Nanobody mutations against a Tobe domain protein

The target is a Tobe domain protein from Microscilla: MNQLTGNITSINSQAHLSLVQVLVAQHTLQVLLIDTPQTAEYLQTGQNIELLFKETEVLLALAPLSGNISVPNQLPCTVQAIVEDTLLSKVSLDFAGYRITSVVTTPALQQMQLALGQQVVAMVKANEIMLAS

Starting nanobody, numbered sequentially along the chain: QVQLQESGGGLVQPGGSLRLSCAASGRTISSYPMSWFRQAPGKEREFVAVARAGGGEAFYADSVQGRFTVSRDDAKNTVYLQMNSLKPEDTAVYYCAIQILTPGREYTNYWGQGTQVTVSA

Structure prediction before any mutation:
């Protein structure tokens, strides 16, 4: 489970759905929740919050795809470590001083032939991020 | 045990070109990604380029994209870095690296000794 700490800067709600912007270091992340400020006390602008997301939900790309893919969270990272195993492989990344882990299939990792120290983009869908107070 | 020896560095004027070579011994490089890194004085070593095995596309750091070209000659056990349109910011010691994987363990870079590139008027 990856964990980041940030501050809620914007909340746009309709019905039971909220689109939340969270500032983490100098990067703004989008989080989509089935919750509202009326149903969740933590959901307030200015609130310090933890962002949680599964390692298996972290995609890796060699270049930003911002206009060409519907993933709003595109995090510039540096590859810190790679552990290849039989079916699954772990890629440890540095994002603004945070450690993020991506779990990918070993054949997918092998195709990428990532280098230690290489810059990559980590991607996470807005609905795959959970907020915890 | 693999040994890497870089060569081809030197002094060049801005806008000039250099070609670096990295000769490997003790291990064939054909199945491994081969990378170039550089380290300027007072800075950490940074990624420059990777020549992927099996004819895969090369990948470059943004700062050198379009100016540098990495290539490999697996028959000669050698990797090259063609550096064009050189800038003072490219001044650094350039290192070749072979990335060795061991199943269940972290990937490890084995480094050459480096070759100095100096770009100045």
């Amino acid at each position: 489970m990856n964990q980041l700490t940030g501050n809620i800067t914007s909340i746009n709600s309709q019905a039971h759905l909220s689109l939340v912007q969270v500032l983490v270091a100098q990067h703004t992340l989008q989080v989509l929740l089935i919750d509202t400020p009326q149903t969740a006390e933590y959901l307030q602008t200015g609130q310090n919050i933890e962002l949680l997301f599964k390692e298996t939900e972290v995609l890796l790309a060699l270049a930003p795809l911002s206009g060409n893919i519907s993933v709003p969270n595109q995090l510039p990272c540096t590859v810190q470590a790679i552990v290849e195993d039989t079916l699954l492989s772990k890629v440890s990344l540095d994002f603004a001083g945070y450690r993020i882990t991506s779990v990918v299939t070993t054949p997918a990792l092998q195709q990428m032939q990532l280098a230690l120290g290489q810059q990559v983009v980590a991607m996470v869908k807005a609905n795959e991020i959970m907020l915890a107070s | 045990q693999v040994q890497l020896q870089e060569s081809g560095g030197g002094l060049v004027q801005p806008g000039g070109s250099l070609r670096l070579s990295c000769a490997a011994s003790g291990r064939t490089i054909s199945s491994y990604p081969m990378s170039w890194f550089r380290q300027a004085p007072g800075k950490e070593r940074e990624f420059v380029a990777v020549a992927r095995a099996g004819g895969g596309e090369a990948f470059y750091a943004d700062s050198v994209q379009g100016r540098f070209t990495v290539s490999r000659d697996d028959a000669k056990n050698t990797v090259y870095l063609q550096m064009n349109s050189l800038k003072p910011e490219d001044t650094a010691v350039y290192y070749c690296a072979i990335q060795i994987l061991t199943p269940g363990r972290e990937y490890t870079n084995y480094w050459g000794q480096g070759t100095q590139v100096t770009v100045s008027a």

All structures and outcomes here are computed predictions, and none has been measured.

1. Is p.Asn109Gln something I'd regret ordering, binding-wise? Prediction: Not really; binding is about unchanged, and the starting design remains the incumbent. In the binder's CDR3, Asn109 rests against target Leu116. The longer glutamine keeps that contact and reaches the same residue's backbone with a hydrogen bond, but the extra bond brings no evident benefit.

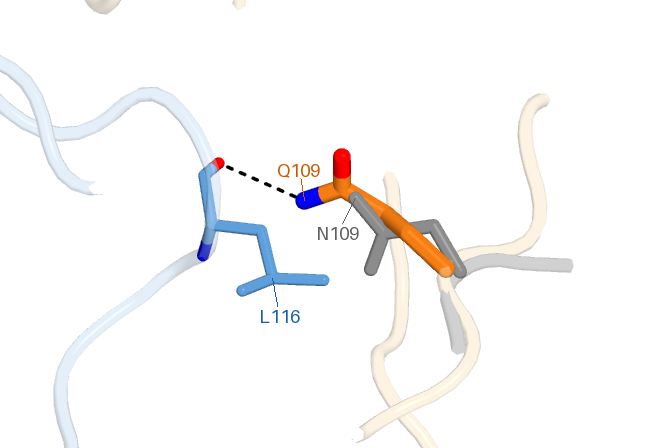
The p.Asn109Gln site beside target Leu116, with the old side chain gray, the new one orange and the target blue. These views use one predicted model apiece and draw its polar contacts as dashes; the text counts only contacts that most of the models share.

2. Does p.Ala53Tyr leave the nanobody binding better or worse than the incumbent? Prediction: Far better, and this design becomes the incumbent. Ala53 in CDR2 hydrogen-bonds to target Gln113 through its backbone. Tyrosine keeps the bond and adds packing against that glutamine, and this extra surface plausibly drives the gain. Among other shifts, binder Leu101 meets target Glu84, and binder Arg105 replaces Gly104 as that glutamate's backbone partner.

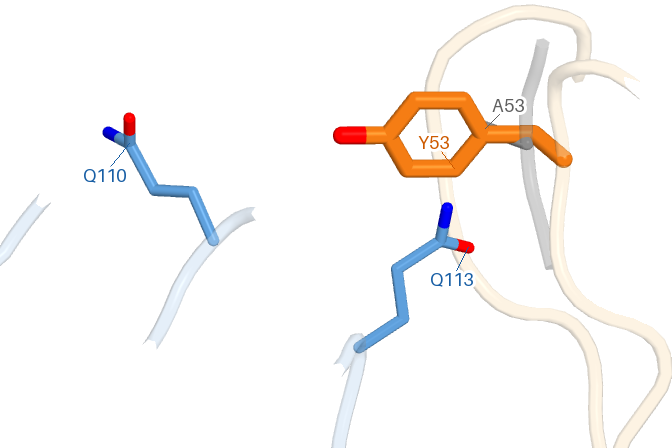
The p.Ala53Tyr site with target Gln110 and Gln113.

3. In your view, is p.Pro33Leu a gain or a loss for binding? Prediction: Seemingly a gain, and it joins Tyr53 in the incumbent. Pro33 in CDR1 only grazes target Gln113, whereas leucine settles against it. A longer nonpolar side chain probably covers the glutamine's carbon stem better. Binder Phe59 also gains contact with target Gln118.

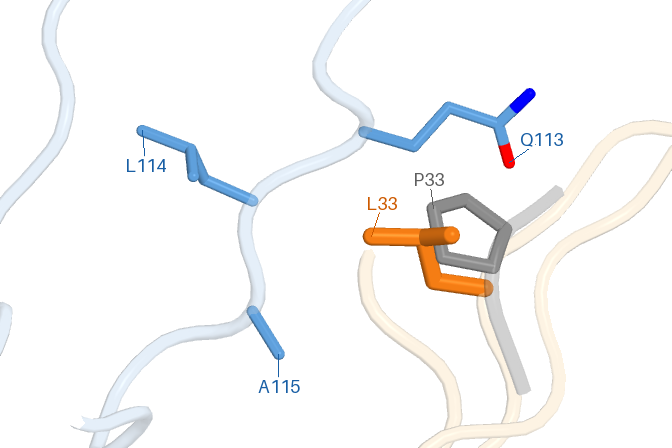
The p.Pro33Leu site with target Gln113, Leu114 and Ala115.

4. Is binding to the target enhanced by p.Ser35Asp? Prediction: No, greatly diminished. Serine and aspartate at this CDR1 position both just brush target Ala115, and binder Arg52 even gains a hydrogen bond to target Gln118. The contacts do not explain the loss, though placing a charge beside a nonpolar methyl group may be costly.

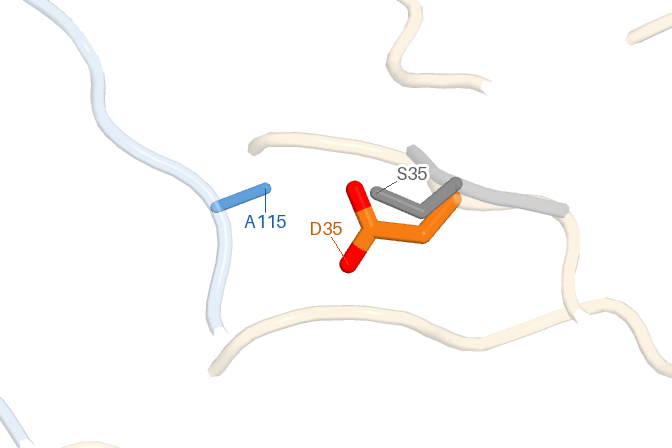
The p.Ser35Asp site with target Ala115.

5. Would I regret ordering p.Gln99Gly? Prediction: Probably; binding gets much worse. Gln99 in CDR3 hydrogen-bonds to the backbone of target Leu114 and Leu116 while lying against Ala115 and Leu116. Glycine has no side chain and holds no lasting contact, so the mutation appears to remove an anchor on this target loop.

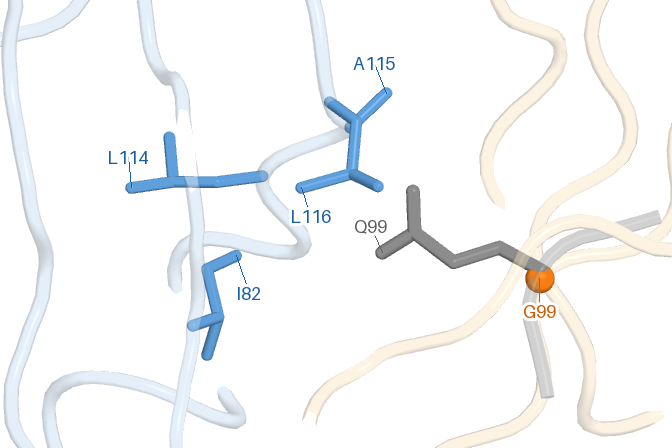
The p.Gln99Gly site with target Ile82, Leu114, Ala115 and Leu116.

6. Is binding better or worse with p.Arg52Ser than with the incumbent? Prediction: Worse. Arg52 in CDR2 donates a hydrogen bond to the backbone of target Met112 and lies along Gln113. Serine seems too short for either job, losing the bond and only skimming the glutamine. Binder Phe59 also loses contact with target Gln118.

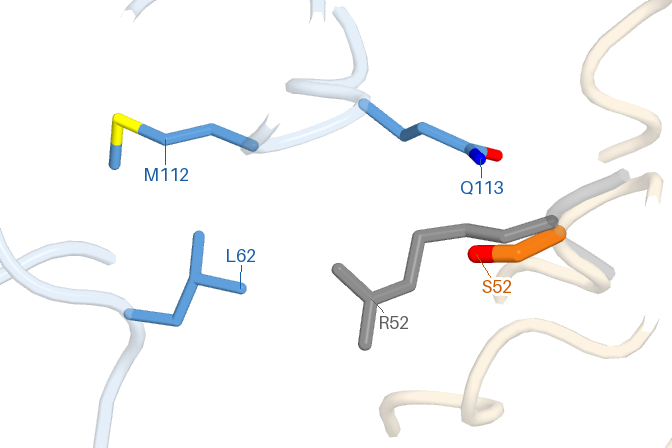
The p.Arg52Ser site with target Leu62, Met112 and Gln113.

7. Would you call p.Leu33Asp a gain or a loss for binding? Prediction: Seemingly a large loss. The incumbent's Leu33 sits against target Gln113, but the aspartate design cannot be placed on the target with confidence, so its contacts are unknown. A short, charged side chain is presumably a poor substitute for leucine's nonpolar surface.

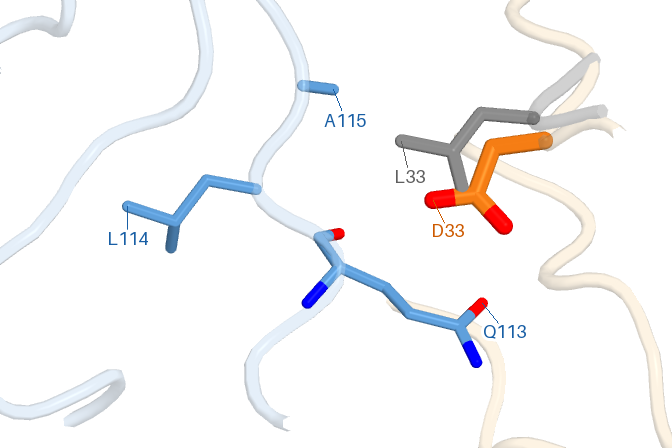
The p.Leu33Asp variant laid onto the incumbent's pose, with target Gln113, Leu114 and Ala115.

8. Does p.Ser35Tyr enhance binding to the target? Prediction: No, it is sharply diminished. Where the binder's serine hardly reaches target Ala115, tyrosine presses against it and hydrogen-bonds to the backbone of Leu116. These added contacts do not account for a loss. Taken with the aspartate result, this suggests that the position suits a small, uncharged residue.

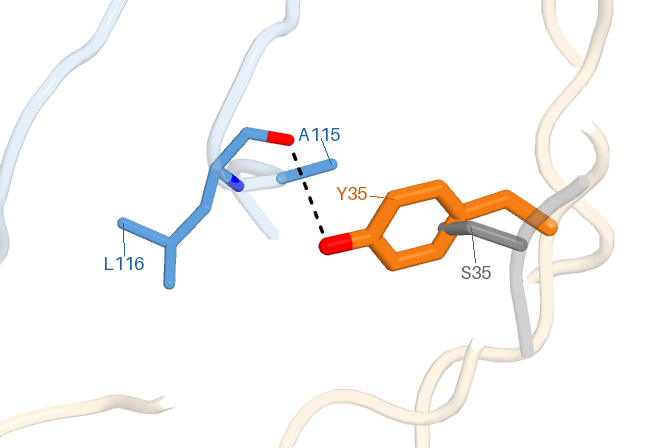
The p.Ser35Tyr site with target Ala115 and Leu116.

9. Is p.Leu33His an order I'd regret? Prediction: Probably; binding gets far worse. Like leucine, histidine lies against target Gln113, and it adds a hydrogen bond to that residue's backbone. However, binder Tyr53 loses both its bond and its packing there, and binder Leu101 leaves target Glu84. The polar ring may make its own bond at the expense of a more useful arrangement.

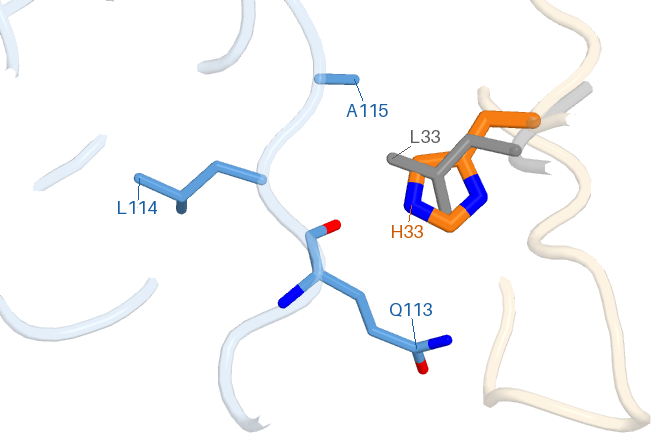
The p.Leu33His site with target Gln113, Leu114 and Ala115.

10. Does p.Val50Asn leave binding better or worse than the incumbent's? Prediction: Worse. Val50 in CDR2 makes a nonpolar contact with target Ala115. Asparagine trades it for hydrogen bonds to target Gln118 and the Gln113 backbone, and binder Gln99 also loses its packing on that alanine. The new bonds probably fail to repay the lost packing and the cost of stripping water from an amide.

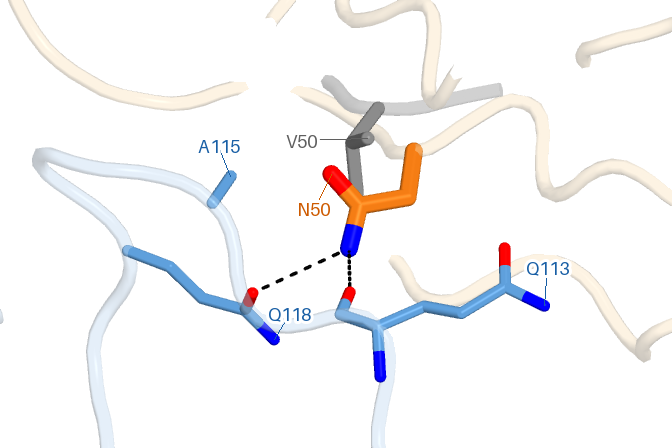
The p.Val50Asn site with target Gln113, Ala115 and Gln118.

11. Would you kindly say whether p.Asn109Phe is a gain or a loss for binding? Prediction: Seemingly a heavy loss. In the incumbent, Asn109 only brushes target Leu116. Phenylalanine makes fuller contact, but binder Arg105 loses its backbone bond to target Glu84 and its salt bridge to Asp85. Since glutamine is tolerated in the starting design, the bulky ring may be what unsettles CDR3.

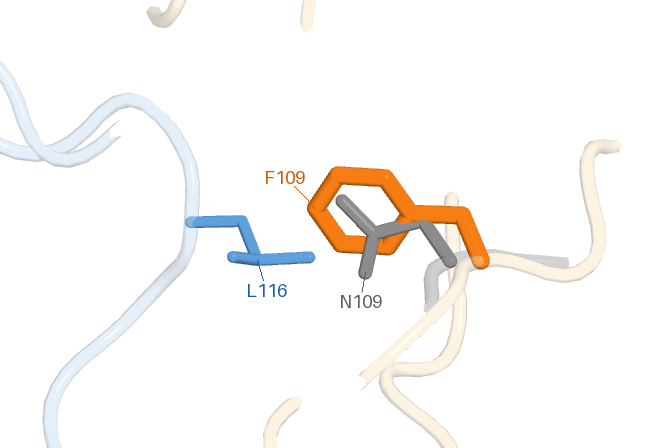
The p.Asn109Phe site with target Leu116.

12. Is binding enhanced by p.Thr28Ser? Prediction: No, essentially unaltered, so the incumbent keeps its threonine. Neither residue at this CDR1 position makes a persistent contact with the target, which is probably why removing a methyl group matters so little.

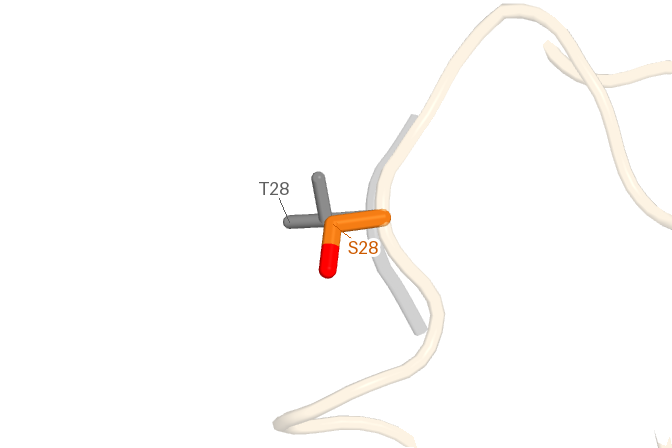
The p.Thr28Ser site, with no target residue near enough to draw.

13. Binding-wise, would I regret ordering p.Arg52Tyr? Prediction: Probably; binding gets worse. Tyrosine preserves the packing against target Gln113 and adds a hydrogen bond to Gln118, but gives up arginine's bond to the backbone of target Met112. Serine loses that bond too, which points to it as a useful part of the arginine's contribution.

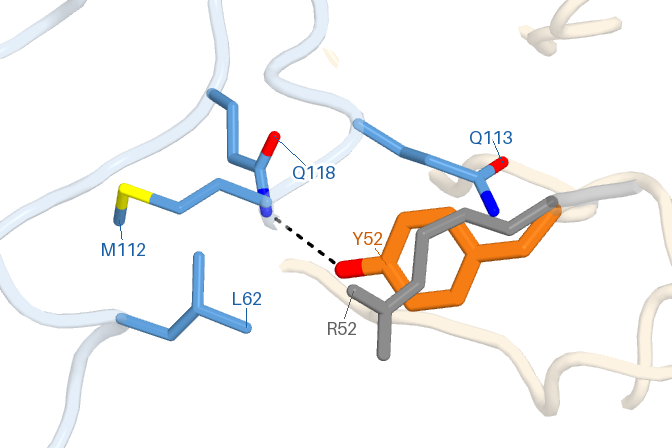
The p.Arg52Tyr site with target Leu62, Met112, Gln113 and Gln118.

14. Does the p.Tyr107Leu design bind better or worse than the incumbent? Prediction: Far worse. Tyr107 in CDR3 pairs backbone to backbone with target Ile82, lies against Ile82 and Glu84, and hydrogen-bonds to Glu84. Leucine keeps the Ile82 contacts and reaches target Leu116, but lets go of Glu84. Binder Arg105 also loses its links to target Glu84 and Asp85. Tyrosine's ring and hydroxyl likely help hold the loop at this acidic patch.

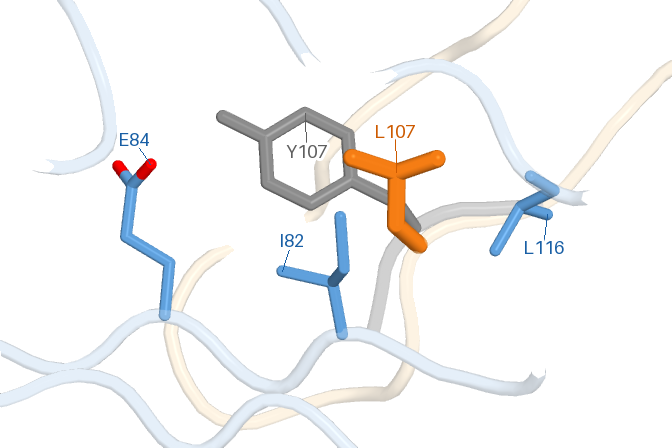
The p.Tyr107Leu site with target Ile82, Glu84 and Leu116.

15. Is p.Glu106Asp a gain or a loss for binding, as you see it? Prediction: Seemingly a loss. Glu106 in CDR3 leans on target Val83, whereas aspartate only grazes Ile82 and Val83. The charge is the same, so glutamate's additional methylene group probably supplies the reach and nonpolar surface needed to meet the valine.

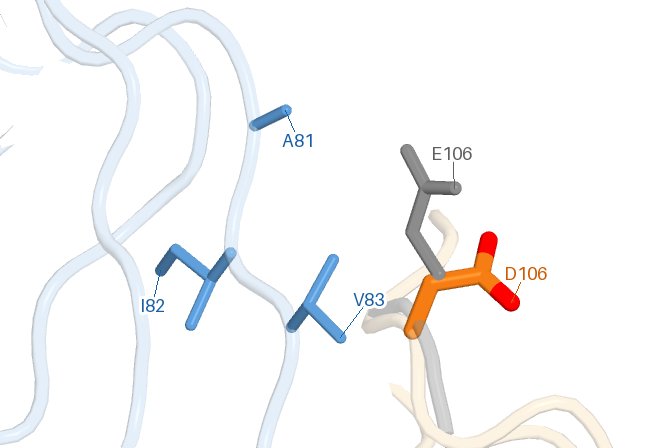
The p.Glu106Asp site with target Ala81, Ile82 and Val83.

16. Is binding to the target enhanced by p.Gln99Ala? Prediction: No, greatly diminished. Alanine keeps none of glutamine's bonds or packing along target Leu114 to Leu116, and binder Arg105 loses its hold on target Glu84 and Asp85. Because alanine and glycine both fare so poorly, the missing glutamine side chain is a likelier cause than glycine's flexibility.

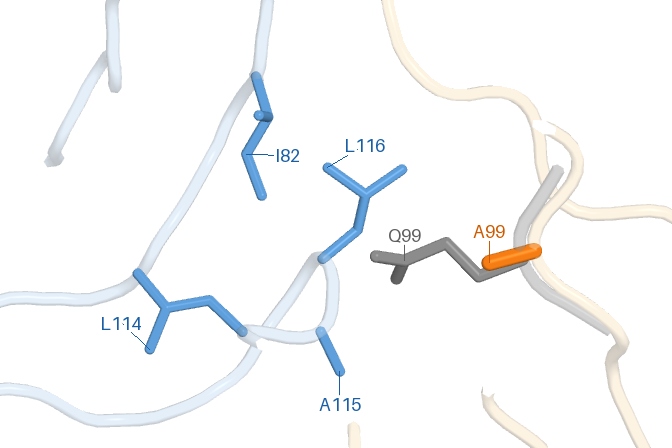
The p.Gln99Ala site with target Ile82, Leu114, Ala115 and Leu116.

17. Is p.Tyr107Ile something I'd regret ordering? Prediction: Probably; binding gets worse. Isoleucine retains the backbone pairing with target Ile82 and the packing against Ile82 and Glu84, but lacks tyrosine's hydrogen bond to Glu84. Binder Arg105 again loses its backbone bond and salt bridge. Staying in touch with the target glutamate may be why isoleucine costs less than leucine.

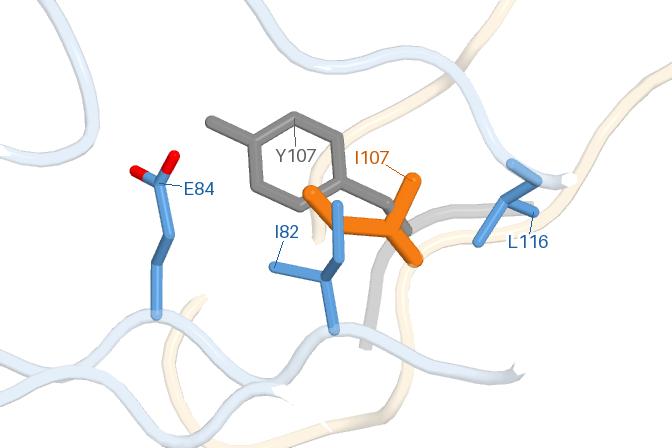
The p.Tyr107Ile site with target Ile82, Glu84 and Leu116.

The best design overall is p.Pro33Leu/p.Ala53Tyr, which has a confidently modelled interface and is predicted to bind far better than the start: QVQLQESGGGLVQPGGSLRLSCAASGRTISSYLMSWFRQAPGKEREFVAVARYGGGEAFYADSVQGRFTVSRDDAKNTVYLQMNSLKPEDTAVYYCAIQILTPGREYTNYWGQGTQVTVSA

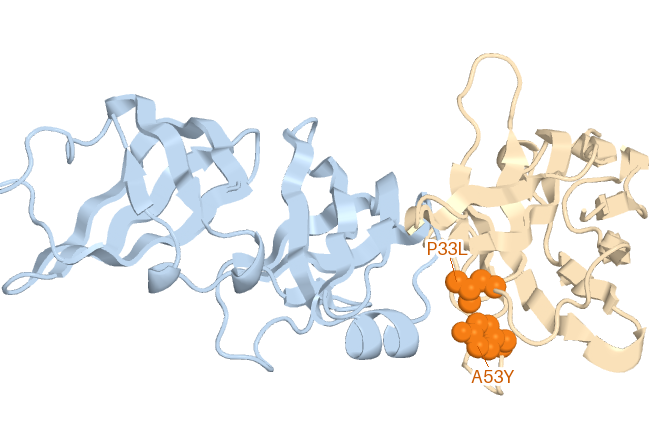
The whole complex, with the target pale blue, the binder pale orange and the p.Pro33Leu/p.Ala53Tyr side chains as orange spheres.

The predictions favor a binder that grips two stretches of this target. Along target Met112 to Leu116, they favor surrounding Gln113 with a nonpolar leucine at binder position 33, an aromatic tyrosine at 53 and a long arginine at 52 that reaches the target backbone. Binder Val50 supplies a nonpolar partner for target Ala115, and the amide of binder Gln99 bonds to the backbone on either side of that alanine.

Along target Ile82 to Asp85, they favor a CDR3 that pairs with the target backbone, with Arg105 offering a positive charge, Glu106 its full length and Tyr107 its ring and hydroxyl.

They disfavor aspartate or histidine at binder position 33, charge or bulk at 35, a polar amide at 50, truncation at 99, aliphatic replacements at 107 and a large ring at 109. An added hydrogen bond is not enough here, since several designs gain one and are still predicted to bind worse, often while giving up an existing contact.